Interviewer: What surface does this nanobody cover?

Designer: A largely helical patch, with adjoining loops, on a STAS domain-containing protein from Mycobacterium. It mixes hydrophobic and polar side chains. All structures here are computed, and each outcome is deduced from how a structure predictor scores the interface, with nothing measured.

Interviewer: The target sequence is: MLVVTADGELDAANALSLGKHVEGELESVSRLIVDLRGLEFFGIQGFSILHRINVMCSRHSVNWVVLAGTEVDRVLRVCDPDGGLPVANSMEAAVATVTRPPRSHLRLVTSR

The starting nanobody is: EVQLVESGGGLVQAGGSLRLSCVASGITDGDLAMAWYRQPPGNERDWVATIHRSLTEYADSVKGRFTVSRDNAKNTLYLQMNSLEPEDTATYYCWDLFYFIWGQGTLVTVSS

Computed backbone of the complex, before any changes:
Amino acid sequence: MLVVTADGELDAANALSLGKHVEGELESVSRLIVDLRGLEFFGIQGFSILHRINVMCSRHSVNWVVLAGTEVDRVLRVCDPDGGLPVANSMEAAVATVTRPPRSHLRLVTSR
Amino acid sequence: EVQLVESGGGLVQAGGSLRLSCVASGITDGDLAMAWYRQPPGNERDWVATIHRSLTEYADSVKGRFTVSRDNAKNTLYLQMNSLEPEDTATYYCWDLFYFIWGQGTLVTVSS
Repeated sequence: MLVVTADGELDAANALSLGKHVEGELESVSRLIVDLRGLEFFGIQGFSILHRINVMCSRHSVNWVVLAGTEVDRVLRVCDPDGGLPVANSMEAAVATVTRPPRSHLRLVTSR
Repeated sequence: EVQLVESGGGLVQAGGSLRLSCVASGITDGDLAMAWYRQPPGNERDWVATIHRSLTEYADSVKGRFTVSRDNAKNTLYLQMNSLEPEDTATYYCWDLFYFIWGQGTLVTVSS
């Protein structure tokens, strides 16, 4: 399990570096927590990195979750209104989320 | 594949206005997160503005003078530049925040 933590500001100047760091680690892990509760600023550029991480995790079969604080929640209400990104509000919930077995989407017609 | 093409650059006198366009092709979902950057002669690319859905963000140096907007039906991003100054002279690039691709750039020259 990998935990990536970012504090301070995630803006246009450094968002790509976070994305590259996470991308470099995904080949060696099956579970990822991105802890952003310590951010004092999070904007659209930060959201685009989370969007890319979601795509990469899907491709690599990585169970992942973002730990959102106030700044991240504010942006997600506008940029991710349908809840496409996996979000948790505590480390306990985040760990539970990424340790669950992958959900099956196969619908079976069973006994009725 | 997504491709970005900027246009609308040119020579303009200080105090003038110019509108840049960036046409995105190869888009399949129509949900665009886009940014404008500029590269002054002999310098690195600097962030200018970002737009996704109802959120816009601006560099301090352009707030109140520049407006980013988009037309989803045309997959086109706009940058309206007013009260232009010689310091705004640069090659302007659009950047797709989801696909991590650059346009080819359009040159803006502001004469004093």

With both chains numbered sequentially, rather than by an antibody scheme, what does A35V/L55K do?

Designer: The modelled interaction gets much weaker. Originally, Ala35 in CDR1 grazes target Gln45, and Leu55 in CDR2 lies against target Ile44 and Val78. The variant has no reliable placement. A charge beside those hydrophobic residues may be costly, but either substitution could be responsible.

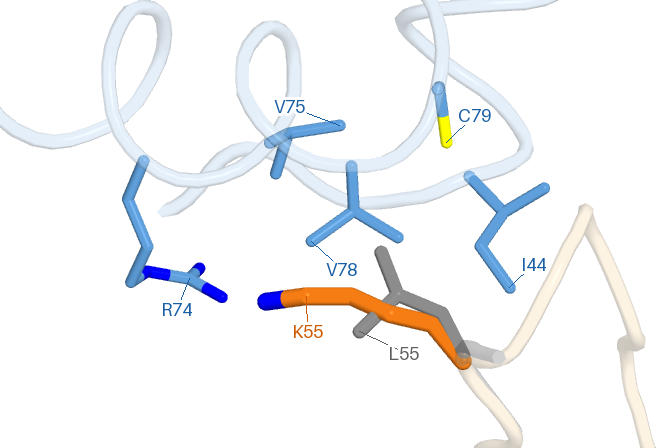
L55K overlaid on the earlier pose near target Ile44 and Val78, with the old side chain gray, the new one orange and target residues blue. Only one of the repeated predictions is pictured each time, with dashes for its possible hydrogen bonds; the discussion ignores those that don't recur across predictions.

Interviewer: What about T50N/F100W?

Designer: It outperforms the start by far in silico and becomes the current lead. In CDR2, Asn50 keeps threonine's contact with target Ile44 and hydrogen bond to Gln45, and fits more closely against Gln45. In CDR3, Trp100 retains target Leu16 and Arg52 but loses Ile49, while binder Leu97 loses target Ile44 and Ser48. The contacts don't readily explain the gain, and neither substitution is isolated.

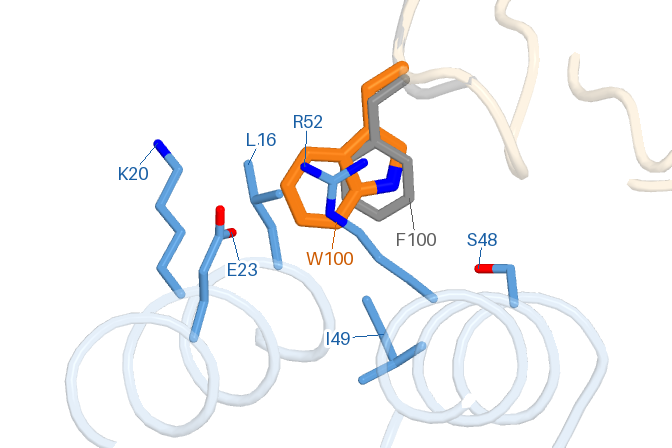
F100W beside target Leu16, Ile49 and Arg52.

Interviewer: And L55F/T56W, in CDR2?

Designer: It is far inferior to the current lead by the score. Leu55 now meets target Ile44 and Val75, while Thr56 only brushes Ile44. With both enlarged to aromatics, no convincing complex emerges, perhaps because of crowding.

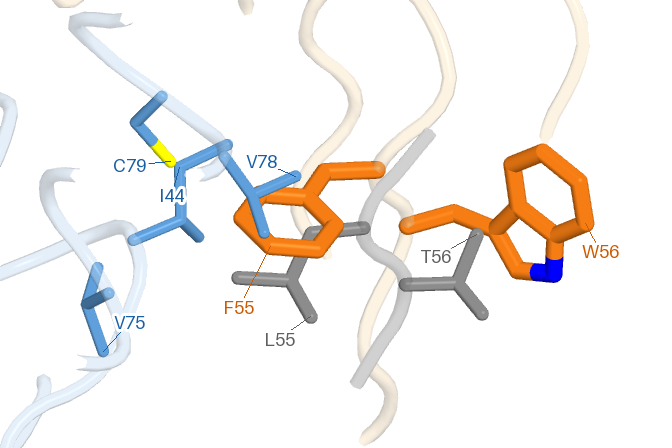
L55F/T56W near target Ile44, Val75 and Val78.

Interviewer: How does L97R/F98H fare in CDR3?

Designer: Computed binding goes down sharply. In the lead, Leu97 touches target Gln45, and Phe98 rests against target Phe47, Ser48 and His51. The variant's position is uncertain. Making both hydrophobic side chains polar plausibly undermines that fit.

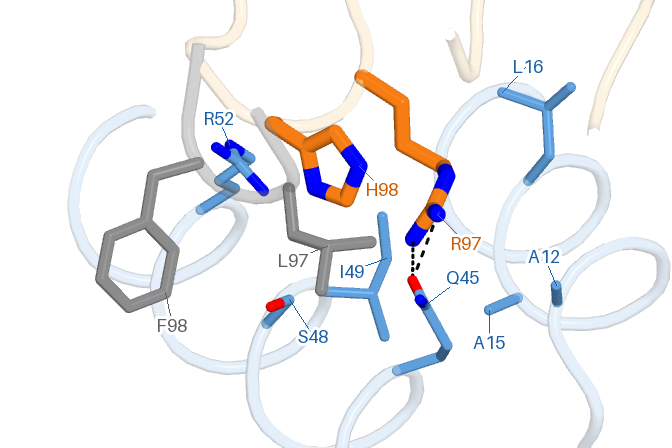
L97R/F98H near target Gln45, Ser48 and Arg52.

Interviewer: What follows from A35L/W100I?

Designer: It is expected to be a much weaker binder, with no dependable pose. Isoleucine lacks the broad ring that Trp100 lays against target Leu16 and Arg52, and leucine adds bulk near target Gln45. Either could matter.

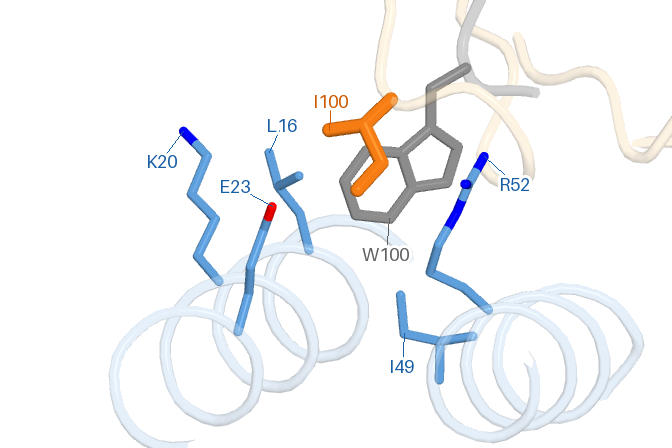
W100I beside target Leu16 and Arg52.

Interviewer: And S54N/E57Y, back in CDR2?

Designer: That pair badly underperforms in silico. Ser54 only skims target Val78, but Glu57 sits against target Gly43 and Ile44 and hydrogen-bonds to the Ile44 backbone. The variant finds no settled pose. I suspect the missing glutamate, though this round cannot separate the two.

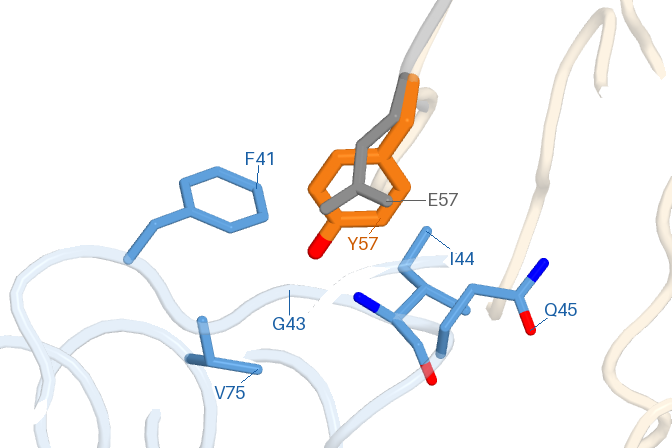
E57Y overlaid on the earlier pose near target Gly43 and Ile44.

Interviewer: What happens with L55M/W95F?

Designer: The modelled interaction gets stronger, making this the current lead. Met55 keeps leucine's contacts with target Ile44 and Val75. In CDR3, Phe95 reaches target Leu16, where tryptophan has no steady contact. The backbone of binder Phe98 also gains a hydrogen bond to target Arg52, and binder Trp100 reaches target Gly19. The smaller ring may let CDR3 settle closer, but the credit belongs to the pair.

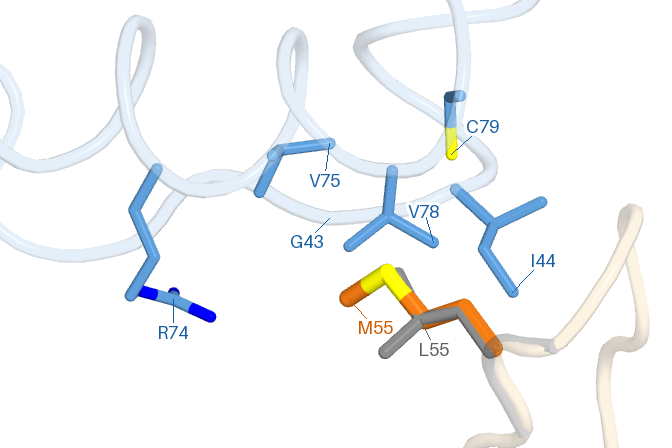
L55M near target Ile44, Val75 and Cys79.

Interviewer: What about Y99D alone?

Designer: Computed binding goes up, and Asp99 joins the current lead. Both side chains at this CDR3 position make only marginal contact with target Arg52, so contacts don't explain it. A negative charge near that arginine might help.

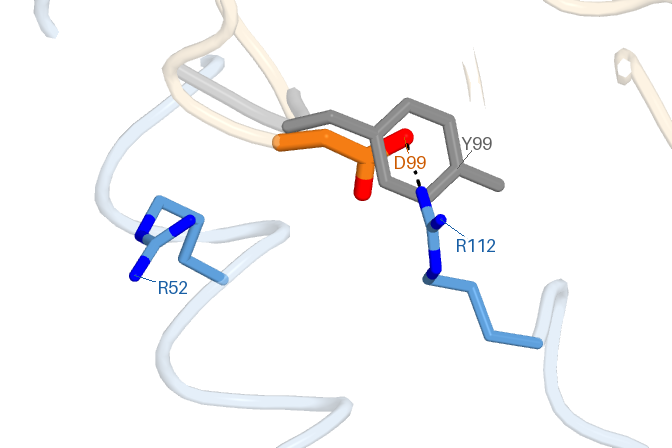
Y99D with target Arg52 and Arg112.

Interviewer: How does H52L/F98T compare?

Designer: By the score, it is far inferior. In CDR2, Leu52 preserves histidine's contacts with target Phe47, Ile44 and Cys79, although binder Arg53 loses its close fit against Cys79. Thr98 just grazes target His51, giving up Phe47, Ser48 and the hydrogen bond to target Arg52. That suggests the lost ring is the larger problem.

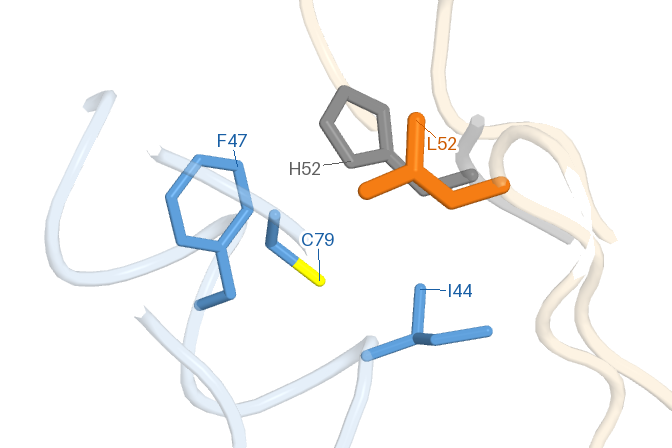
H52L against target Ile44, Phe47 and Cys79.

Interviewer: And E57V by itself?

Designer: Computed binding drops steeply, and the complex is no longer predicted with confidence. Valine is shorter and cannot accept a side-chain hydrogen bond, so it presumably cannot replace glutamate at the backbone of target Ile44. Here the loss belongs to position 57 alone.

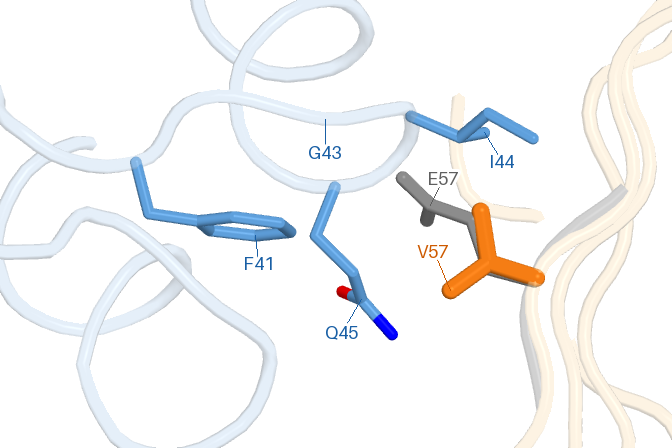
E57V overlaid on the earlier pose near target Gly43, Ile44 and Gln45.

Interviewer: What does F98Y do?

Designer: It is expected to bind much more weakly. Tyr98 still meets target Phe47 and His51 but loses Ser48 and the backbone hydrogen bond to target Arg52. The difference is one hydroxyl, which suggests a snug site where the extra group displaces the ring.

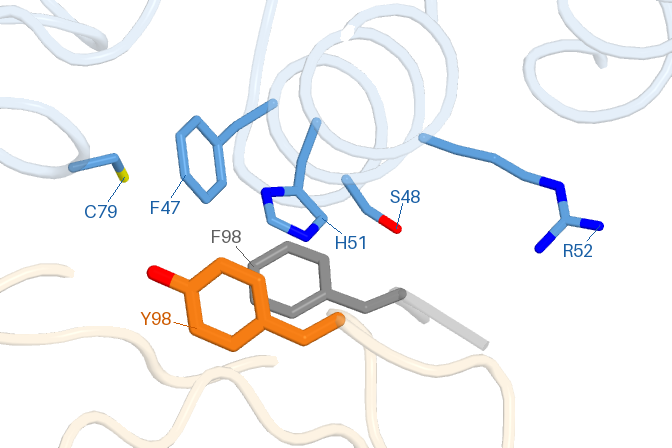
F98Y among target Phe47, Ser48, His51 and Arg52.

Interviewer: And T56Q?

Designer: The score is essentially unchanged, so the lead keeps Thr56. Threonine and glutamine both just brush target Ile44, consistent with a peripheral position.

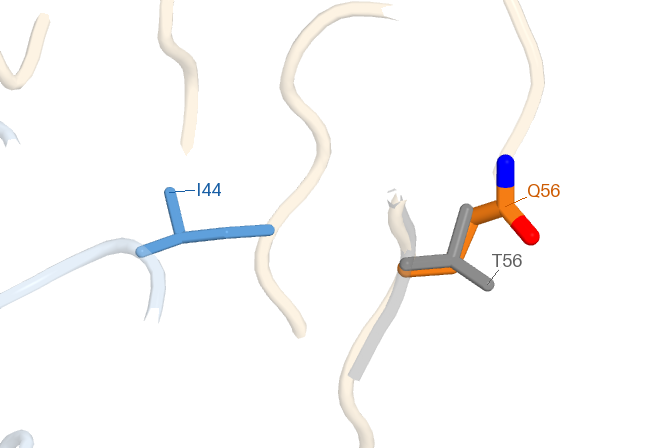
T56Q near target Ile44.

Interviewer: What about A35P?

Designer: It underperforms heavily in silico, without a trustworthy pose. Alanine's faint contact with target Gln45 hardly explains that. Proline may disturb the nanobody's own strand, and since the valine and leucine variants also fare poorly, space may be limited.

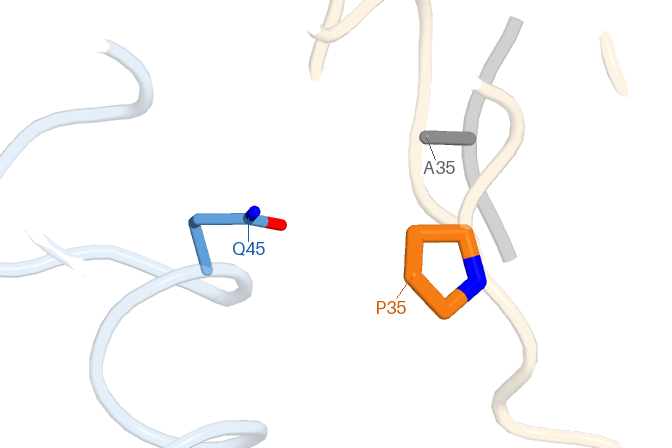
A35P near target Gln45.

Interviewer: How does R53K/W100Y fare?

Designer: The modelled interaction gets weaker, though less drastically. In CDR2, Lys53 still touches target Cys79 and Pro81 but lacks arginine's hydrogen bond to the Cys79 backbone. Tyr100 keeps target Leu16 and Arg52, losing Gly19, Lys20 and Ile49, which Trp100 covers in the current lead. Both losses could contribute.

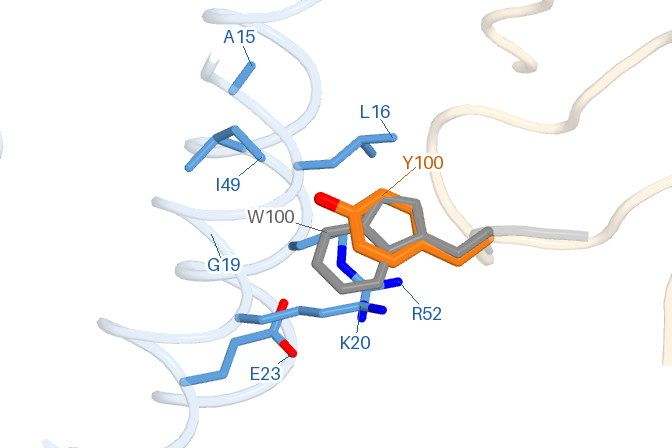
W100Y near target Leu16, Gly19, Lys20, Ile49 and Arg52.

Interviewer: And N50I/I51V, in CDR2?

Designer: Computed binding falls a long way, and the placement becomes unreliable. Isoleucine cannot reproduce Asn50's hydrogen bond to target Gln45. Binder Ile51 scarcely reaches target Ile44, though shortening it could affect the loop's support.

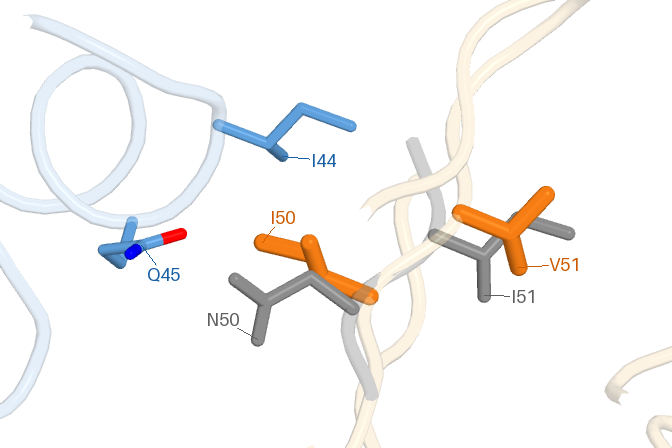
N50I/I51V near target Ile44 and Gln45.

Interviewer: What of N50R/I51V?

Designer: This is also far inferior by the score, with no clear pose. Arginine can form hydrogen bonds but may be too long for the space beside target Ile44 and Gln45. Both rounds include I51V, so position 50 cannot take the blame with certainty.

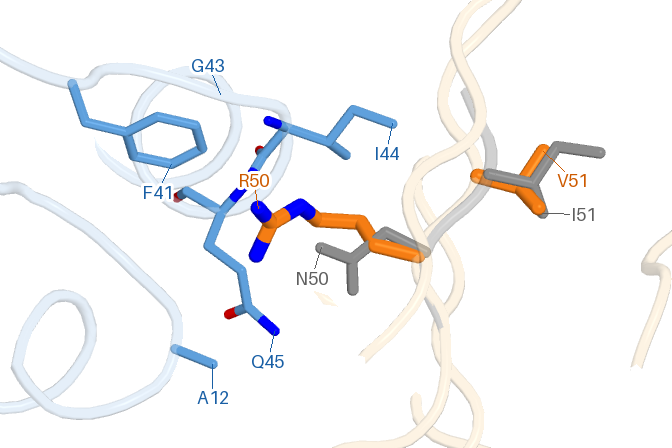
N50R/I51V overlaid on the earlier pose near target Ile44 and Gln45.

Interviewer: What happens with E57L/D99E?

Designer: The modelled interaction weakens greatly, leaving no credible arrangement. Glu99 preserves the charge near target Arg52, whereas Leu57 cannot make glutamate's hydrogen bond to the target Ile44 backbone. Given E57V, position 57 is the likelier cause.

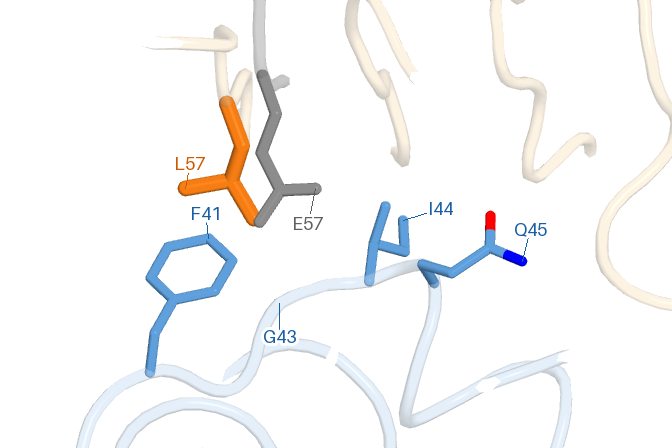
E57L near target Gly43, Ile44 and Gln45.

Interviewer: And F95L/F98L?

Designer: It is expected to be a far weaker binder. Leu95 loses target Leu16, and Leu98 keeps only target His51. Binder Trp100 loses target Lys20, and the hydrogen bond to the target Cys79 backbone passes from binder Arg53 to binder His52. The backbone of binder Leu97 gains a hydrogen bond to target Ser48, apparently too little to replace two rings.

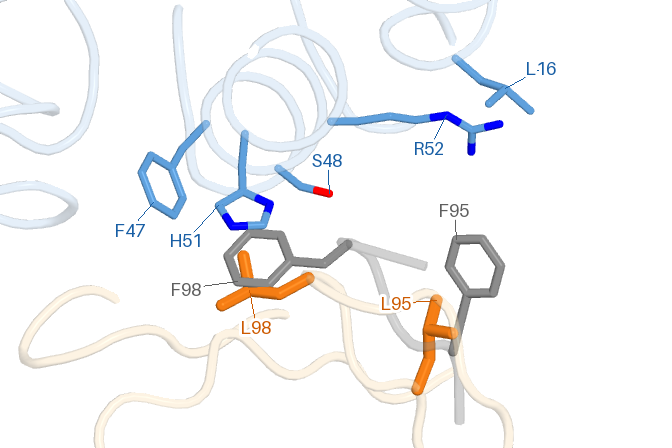
F95L/F98L near target Leu16, Phe47 and His51.

Interviewer: Which design is best overall?

Designer: The one carrying T50N/L55M/W95F/Y99D/F100W, which is far superior to the start by the score and has a confidently predicted interface: EVQLVESGGGLVQAGGSLRLSCVASGITDGDLAMAWYRQPPGNERDWVANIHRSMTEYADSVKGRFTVSRDNAKNTLYLQMNSLEPEDTATYYCFDLFDWIWGQGTLVTVSS

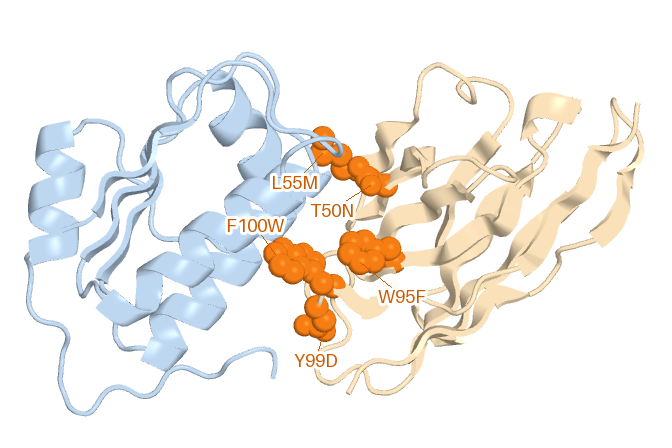
The final complex, with the target pale blue, the binder pale orange and side chains that differ from the start as orange spheres.

Interviewer: So what does this target want from a binder?

Designer: The predictions favor polar partners around target Ile44 and Gln45: Glu57 for the Ile44 backbone, and Asn50 and framework Tyr37 for Gln45. Binder His52 and Met55 cover the hydrophobic area around target Ile44 and Cys79, while binder Arg53 hydrogen-bonds to the Cys79 backbone. Framework Trp47, never varied, covers target Ala12.

In CDR3, they favor aromatics: Phe98 against target Phe47, Ser48 and His51, Phe95 against target Leu16, and Trp100 spanning target Leu16 to Arg52. Aspartate beats tyrosine at binder position 99, and position 56 tolerates glutamine.

The clearest things to avoid are valine at 57, tyrosine at 98 and proline at 35. Paired substitutions also caution against bulk at 35, long or nonpolar side chains at 50, lysine or phenylalanine at 55, and smaller side chains at 95, 98 and 100.